# Minibinder design against the antitermination protein NusB from Paenibacillus

Target sequence: MFEFEAKLVRPDASGSWTYLNVPFDAEQIFETKSRIQVKGSVNGIPYRGTLMPHGNGKHFMVVKKELRDLAKAQPGDIVHVTMEQDHQLREVEAPKDFLDALSSHEQAEAYYNGLAYSYQKEYVSWIEAAKRPETRASRIEKSVSKLGEGLRLK

Starting binder: MLSDKEIIKKIEELKKKEPDLGSIFSVMYYAYSKGKGAEKELKEIVGKEPLEEAFEILRKYLSQ

A model of the two together, with the target as the first chain:
Amino acid sequence: MFEFEAKLVRPDASGSWTYLNVPFDAEQIFETKSRIQVKGSVNGIPYRGTLMPHGNGKHFMVVKKELRDLAKAQPGDIVHVTMEQDHQLREVEAPKDFLDALSSHEQAEAYYNGLAYSYQKEYVSWIEAAKRPETRASRIEKSVSKLGEGLRLK
Amino acid sequence: MLSDKEIIKKIEELKKKEPDLGSIFSVMYYAYSKGKGAEKELKEIVGKEPLEEAFEILRKYLSQ
Repeated sequence: MFEFEAKLVRPDASGSWTYLNVPFDAEQIFETKSRIQVKGSVNGIPYRGTLMPHGNGKHFMVVKKELRDLAKAQPGDIVHVTMEQDHQLREVEAPKDFLDALSSHEQAEAYYNGLAYSYQKEYVSWIEAAKRPETRASRIEKSVSKLGEGLRLK
Repeated sequence: MLSDKEIIKKIEELKKKEPDLGSIFSVMYYAYSKGKGAEKELKEIVGKEPLEEAFEILRKYLSQ
């Protein structure tokens, strides 16, 4: 659990993006160069969020309007933040036809539900990239088959 | 009009002047170039309205 103060920033040119910079080397501490799922509190208000990389090991977290309103915080304010890695996945918004196919294959469904967010997202993104219904159905079938074998899409 | 290489170059130039805004545009352009799954993920992280506003601003910047 990390505890720090951070200033909410909203560059005028970015529209309504309001974010805070993480004051520690999140890449090293959480051992990843990619996006990092986190949870904690902002001014005592619970949140789940995503650290996005700047590069160089530095990360930032968007603070959405809903959280800002509850935390009574505006751009320019300093907020009190608690933060730890959130190992409980934010659910990938998997399409219903894929979820239905998974529900018919218990082993594939169990493996999929145990995958980290990024690996689940790879399957969903591949399926949703299909433009034709026939291709989409084929990708769903192939995805369920691979998941039943305990494989990642790659 | 602009190629991916030209767009990336403009964003990198912006990073030198406004590092936070440049990083935001990098994240947005990367998500957009990766396809609709990456766009949807970014929308969930940022929020629909803020993301749409930022894309409009990026588009305007790239058309300069």

All structures here are predicted, and every binding outcome is computed from them rather than measured.

## Design 1

Q: Is proline in place of the binder's Val46 expected to enhance or reduce affinity?

A: It is expected to reduce it. Val46, in helix 3, rests against the target's Trp17, and with proline no reliable binding pose emerges. Proline lacks a backbone NH and may distort the helix. The starting binder remains the best design so far.

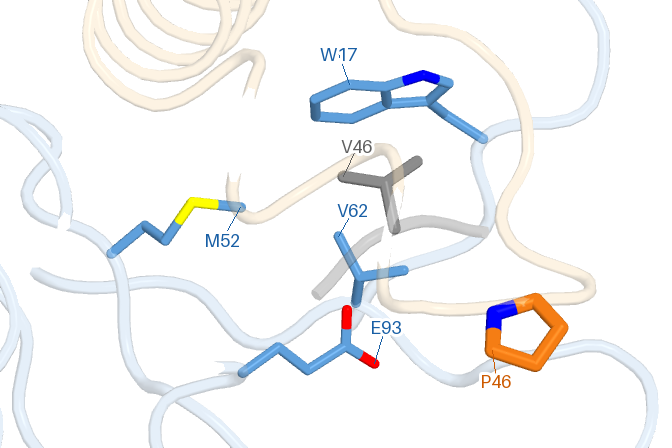
Proline in place of Val46, laid onto the earlier pose near Trp17, Met52 and Val62, with the old side chain gray, the new one orange and target residues blue. Dashes in these pictures mark polar contacts in a single prediction; the text counts only contacts that most of the models share.

## Design 2

Q: Does phenylalanine in place of Ile24 make this a weaker binder in the prediction?

A: Yes, weaker. Ile24, in helix 2, also lies against the target's Trp17, and the mutant cannot be placed with confidence. Both side chains are hydrophobic, so the larger, rigid ring may simply be the wrong shape. Isoleucine stays.

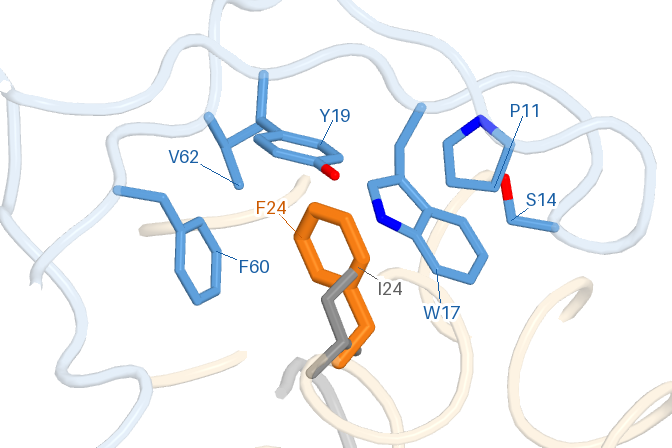
Phenylalanine in place of Ile24, with the target's Trp17, Tyr19, Phe60 and Val62.

## Design 3

Q: Does aspartate in place of Glu44 disrupt the modelled association?

A: No, it is about the same. Glu44, in helix 3, makes a backbone hydrogen bond to the target's Lys64 and a salt bridge with its Arg90. The shorter aspartate keeps only the former. The pose shifts, and the binder's Glu53 loses its bond to the backbone of target Ser16. The salt bridge seems dispensable, but nothing is gained, so glutamate stays.

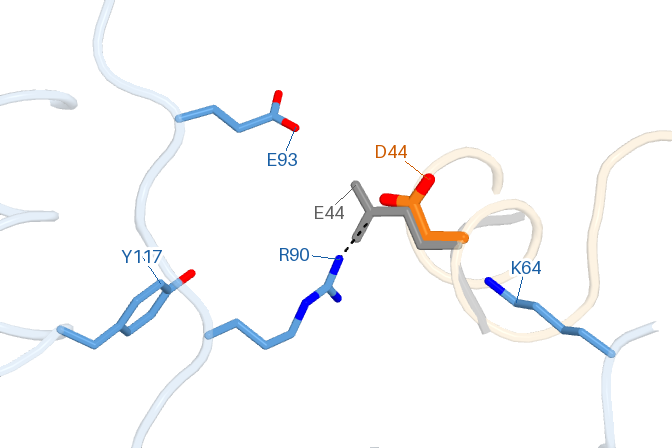
Aspartate in place of Glu44, with the target's Lys64 and Arg90.

## Design 4

Q: Could arginine in place of Lys40 weaken the predicted interaction?

A: Unlikely; it should stay similar. Lys40, in helix 3, has no consistent partner, whereas arginine forms a salt bridge with the target's Glu122. Meanwhile, the binder's Glu53 loses its hydrogen bonds to target Ser16, which may offset the gain. The mutation is not kept.

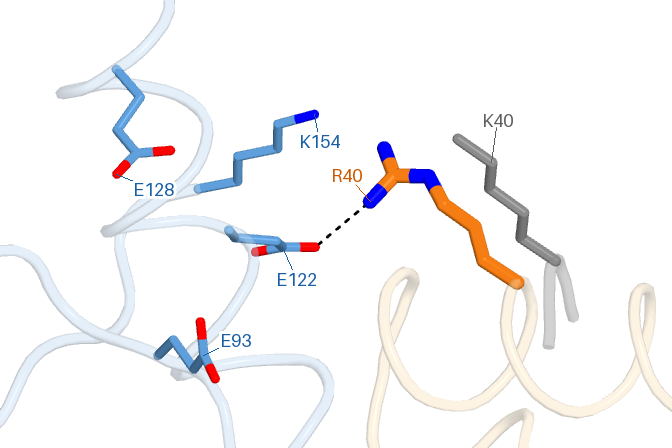
Arginine in place of Lys40, with the target's Glu93, Glu122 and Glu128.

## Design 5

Q: Does lysine in place of Val46 impair predicted binding?

A: Yes, it does. Valine's contact with the target's Trp17 gives way to an uncertain pose. A long, charged side chain is probably a poor substitute at this compact hydrophobic contact. The starting binder is still the best design so far.

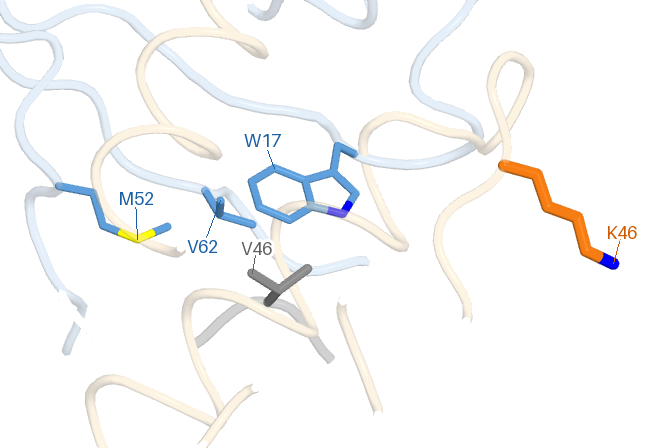
Lysine in place of Val46, laid onto the earlier pose near the target's Trp17, Met52 and Val62.

## Design 6

Q: Leucine in place of Ala54: good idea or bad idea for predicted binding?

A: Good idea; computed affinity rises. Ala54, in helix 4, touches the target's Trp17, and leucine reaches Ser14 as well. As the pose shifts, the binder's Asp20 gains a hydrogen bond to target His54, and Pro50 and Glu53 settle against target Trp17 and Gly15. Binder residues Leu21 and Met28 lose contacts. The gain may reflect this rearrangement more than leucine's bulk. This becomes the best design so far.

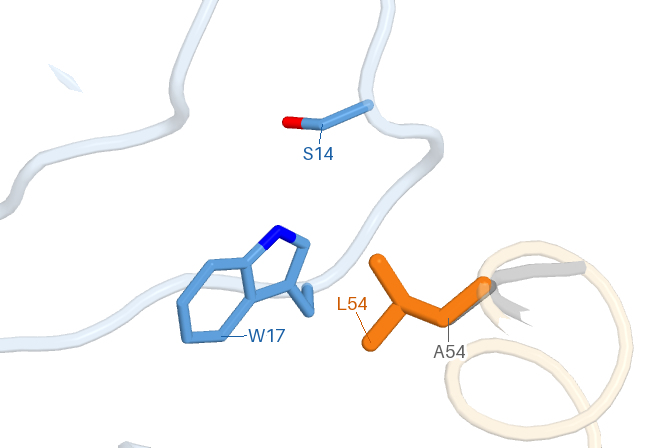
Leucine in place of Ala54, with the old binder laid onto the new pose beside the target's Ser14 and Trp17.

## Design 7

Q: Is arginine in place of Ile24 expected to enhance or reduce affinity?

A: It is expected to reduce it sharply. Isoleucine packs against the target's Trp17, while the arginine mutant finds no dependable pose. Together with the phenylalanine result, this suggests that the site needs a modestly sized aliphatic group. Isoleucine is retained.

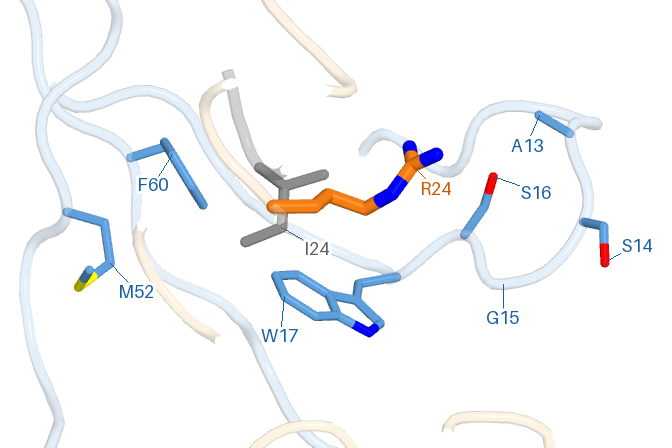
Arginine in place of Ile24, with the target's Ser14, Trp17, Met52 and Phe60.

## Design 8

Q: Does alanine in place of Val46 make this a weaker binder in the prediction?

A: Yes, far weaker. In the best design so far, Val46 only grazes the target's Trp17, Val62 and Lys64, yet trimming it leaves the pose unresolved. Such light contacts hardly explain the size of the loss. Since proline and lysine also fare poorly, valine's particular shape may matter. It stays.

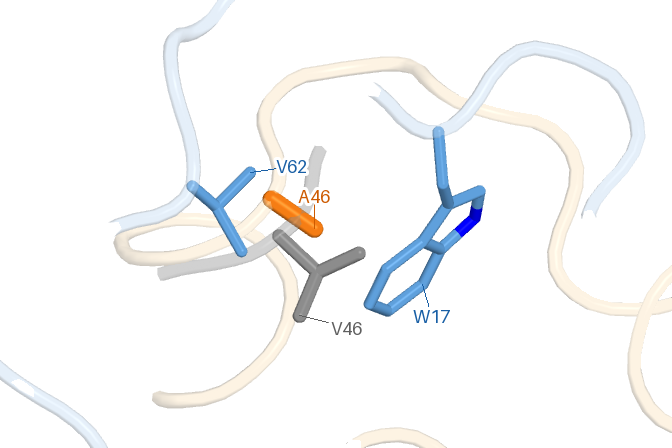
Alanine in place of Val46, with the target's Trp17 and Val62.

## Design 9

Q: Does glutamine in place of Glu41 disrupt the modelled association?

A: No, it is essentially unaffected. Glu41, in helix 3, forms a salt bridge with the target's Arg35, and glutamine hydrogen-bonds to the same residue. A polar partner of this length seems sufficient, even without a charge. The mutation is not carried forward.

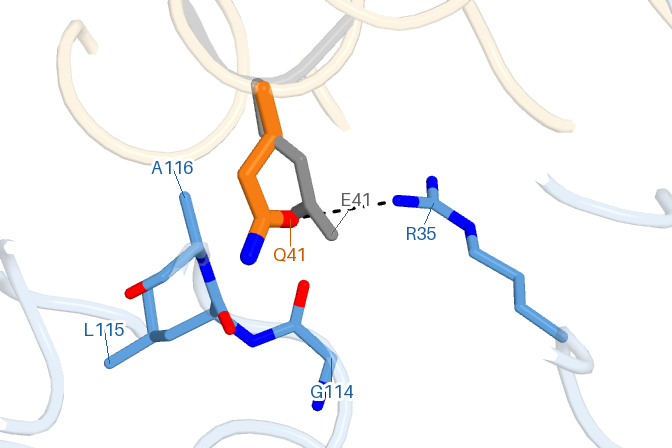
Glutamine in place of Glu41, with the old binder laid onto the new pose near the target's Arg35.

## Design 10

Q: Could arginine in place of Gly22 weaken the predicted interaction?

A: Unlikely; it should strengthen it. Gly22, in helix 2, makes no lasting contact, and arginine just brushes the target's His54 and Asn56. The pose shifts: the binder's Leu21 meets target Pro11, and Ser23 packs against and hydrogen-bonds to target Trp17. The binder's Asp20 loses its bonds to target Tyr19 and His54. The benefit may come from this reseating more than from arginine's own light contacts. This is now the best design so far.

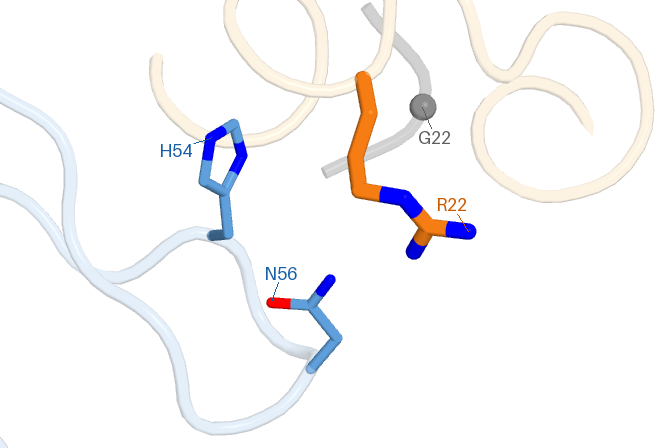
Arginine in place of Gly22, with the target's His54 and Asn56.

## Design 11

Q: Does threonine in place of Val27 impair predicted binding?

A: No, it improves it. Val27, in helix 2, contacts the target's Trp17 and Phe60; threonine, similar in shape but bearing a hydroxyl, keeps only Trp17. The binder's Glu44 regains its salt bridge with target Arg90, while Glu41 stops packing against target Arg35. These changes do not clearly explain the gain. Thr27 joins the best design so far.

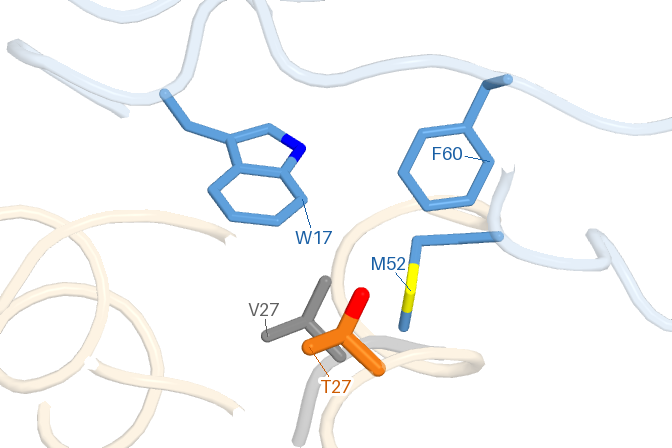
Threonine in place of Val27, with the target's Trp17, Met52 and Phe60.

## Design 12

Q: Tryptophan in place of Ser23: good idea or bad idea for predicted binding?

A: Bad idea; computed affinity drops steeply. Ser23, in helix 2, sits against the target's Trp17, Tyr19 and Phe60 and hydrogen-bonds to Trp17. Tryptophan keeps the packing and adds target Pro11, but forfeits the bond. The pose shifts, and despite new contacts elsewhere, the binder's Arg22 and Ser26 lose their bonds to the backbone of target His54. The bulky ring probably pushes the helix out of position. Serine stays.

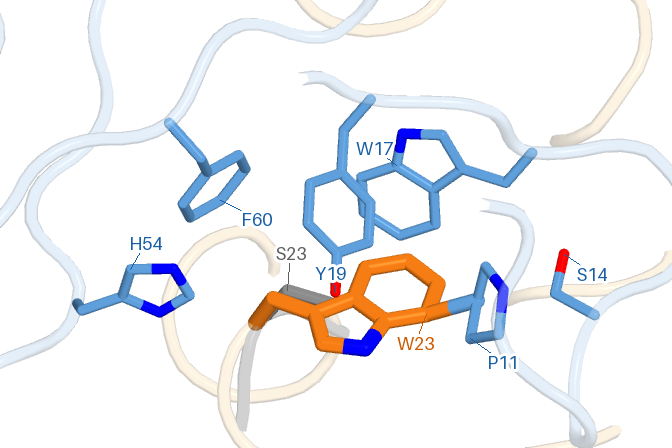
Tryptophan in place of Ser23, with the old binder laid onto the new pose among the target's Pro11, Trp17, Tyr19 and Phe60.

## Design 13

Q: Is tyrosine in place of Glu41 expected to enhance or reduce affinity?

A: It is expected to reduce it greatly. Glutamate pairs with the target's Arg35, whereas tyrosine yields no trustworthy pose. Because neutral glutamine was tolerated, the ring's bulk is a likelier cause than the lost charge. Glutamate is retained.

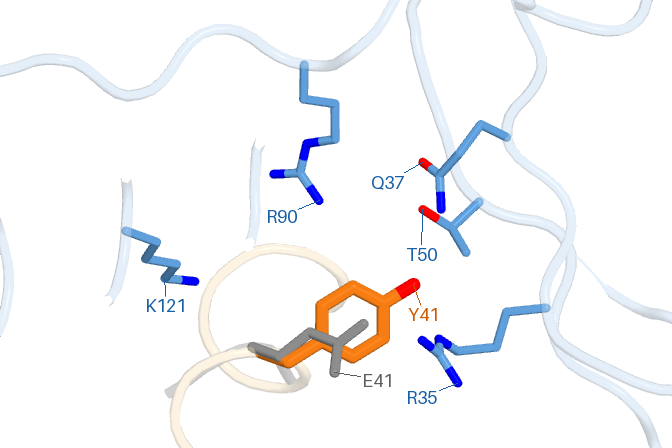
Tyrosine in place of Glu41, laid onto the earlier pose near the target's Arg35, Gln37 and Thr50.

## Design 14

Q: Does asparagine in place of Asp20 make this a weaker binder in the prediction?

A: Yes, weaker. Asp20, in the loop before helix 2, now only skims the target's Pro11 and Tyr19, and asparagine skims Pro11 alone. The binder's Glu44 also loses its salt bridge with target Arg90, but that bridge seemed dispensable earlier, so the cause is unclear. Aspartate stays.

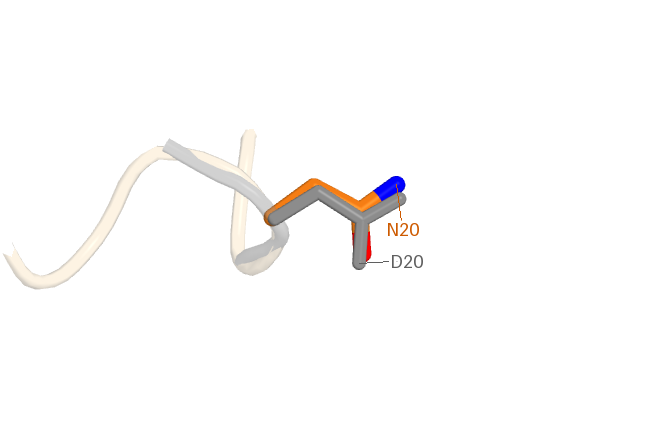
Asparagine in place of Asp20, with no target residue close enough to be drawn.

## Design 15

Q: Does alanine in place of Leu54 disrupt the modelled association?

A: No, it promotes it. By now leucine touches only the target's Trp17, and alanine does the same. The binder's Pro50 gains packing against that tryptophan while Ser23 loses it, and Leu21 leaves target Ala13. This reverses design 6, suggesting that the preferred size here depends on the pose, which has changed since Arg22 arrived. With alanine restored, this becomes the best design so far.

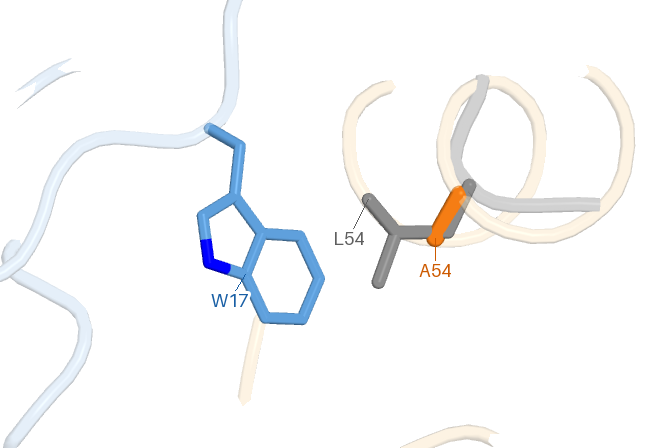
Alanine in place of Leu54, with the target's Trp17.

## Design 16

Q: Could tyrosine in place of Arg22 weaken the predicted interaction?

A: Yes, it likely weakens it a great deal. Arginine lies against the target's Asn56, whereas tyrosine meets Gly55. The binder's Asp20 regains its bond to target Tyr19, but Leu21 moves from target Pro11 to Ala13, and Ser23 loses its bond to Trp17 and its packing on Tyr19. This resembles the earlier arrangement with glycine, so arginine may be what favors the better seating. It is kept.

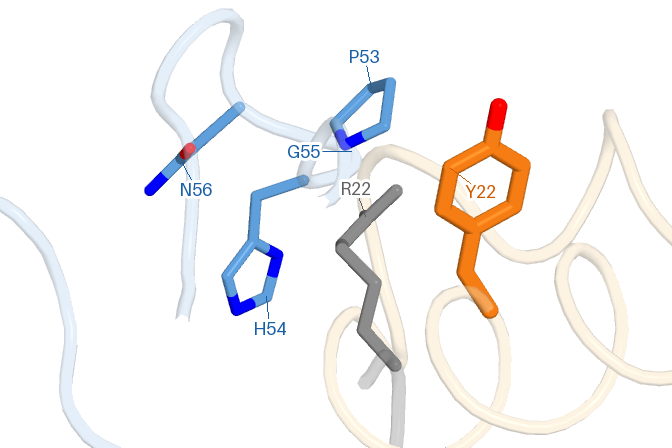
Tyrosine in place of Arg22, with the target's His54, Gly55 and Asn56.

## The final design

The best design overall is design 15, which differs from the start by arginine in place of Gly22 and threonine in place of Val27. Its predicted binding is far better, and its interface is modelled with confidence.

Final binder: MLSDKEIIKKIEELKKKEPDLRSIFSTMYYAYSKGKGAEKELKEIVGKEPLEEAFEILRKYLSQ

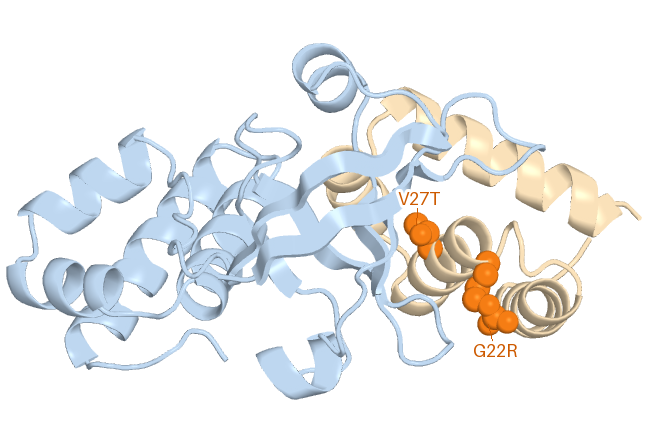
The whole final complex, with the target pale blue, the binder pale orange and the side chains that differ from the start as orange spheres.

## What the target wants

The predictions favor a binder that surrounds the target's Trp17 with compact side chains: Ile24, Thr27, Val46, Pro50 and Ala54, plus a small hydrogen-bonding Ser23. The best size at position 54 appears to depend on the pose.

Around this center, they favor arginine at position 22, beside the target's Asn56, and aspartate at position 20. Position 41 suits glutamate or glutamine facing target Arg35, and position 44 accepts either acidic residue. The binder's Ser26, Tyr30, Ile45 and Glu53 also contact the target, at His54, Arg35, Met52 and the Ser14 to Ser16 loop respectively, though none was mutated.

The predictions disfavor the aromatic rings tried at positions 22, 23, 24 and 41, long positive side chains at 24 and 46, and proline or alanine at 46. Extra contacts alone do not ensure better predicted binding; preserving the fit around the target's Trp17 seems to matter more.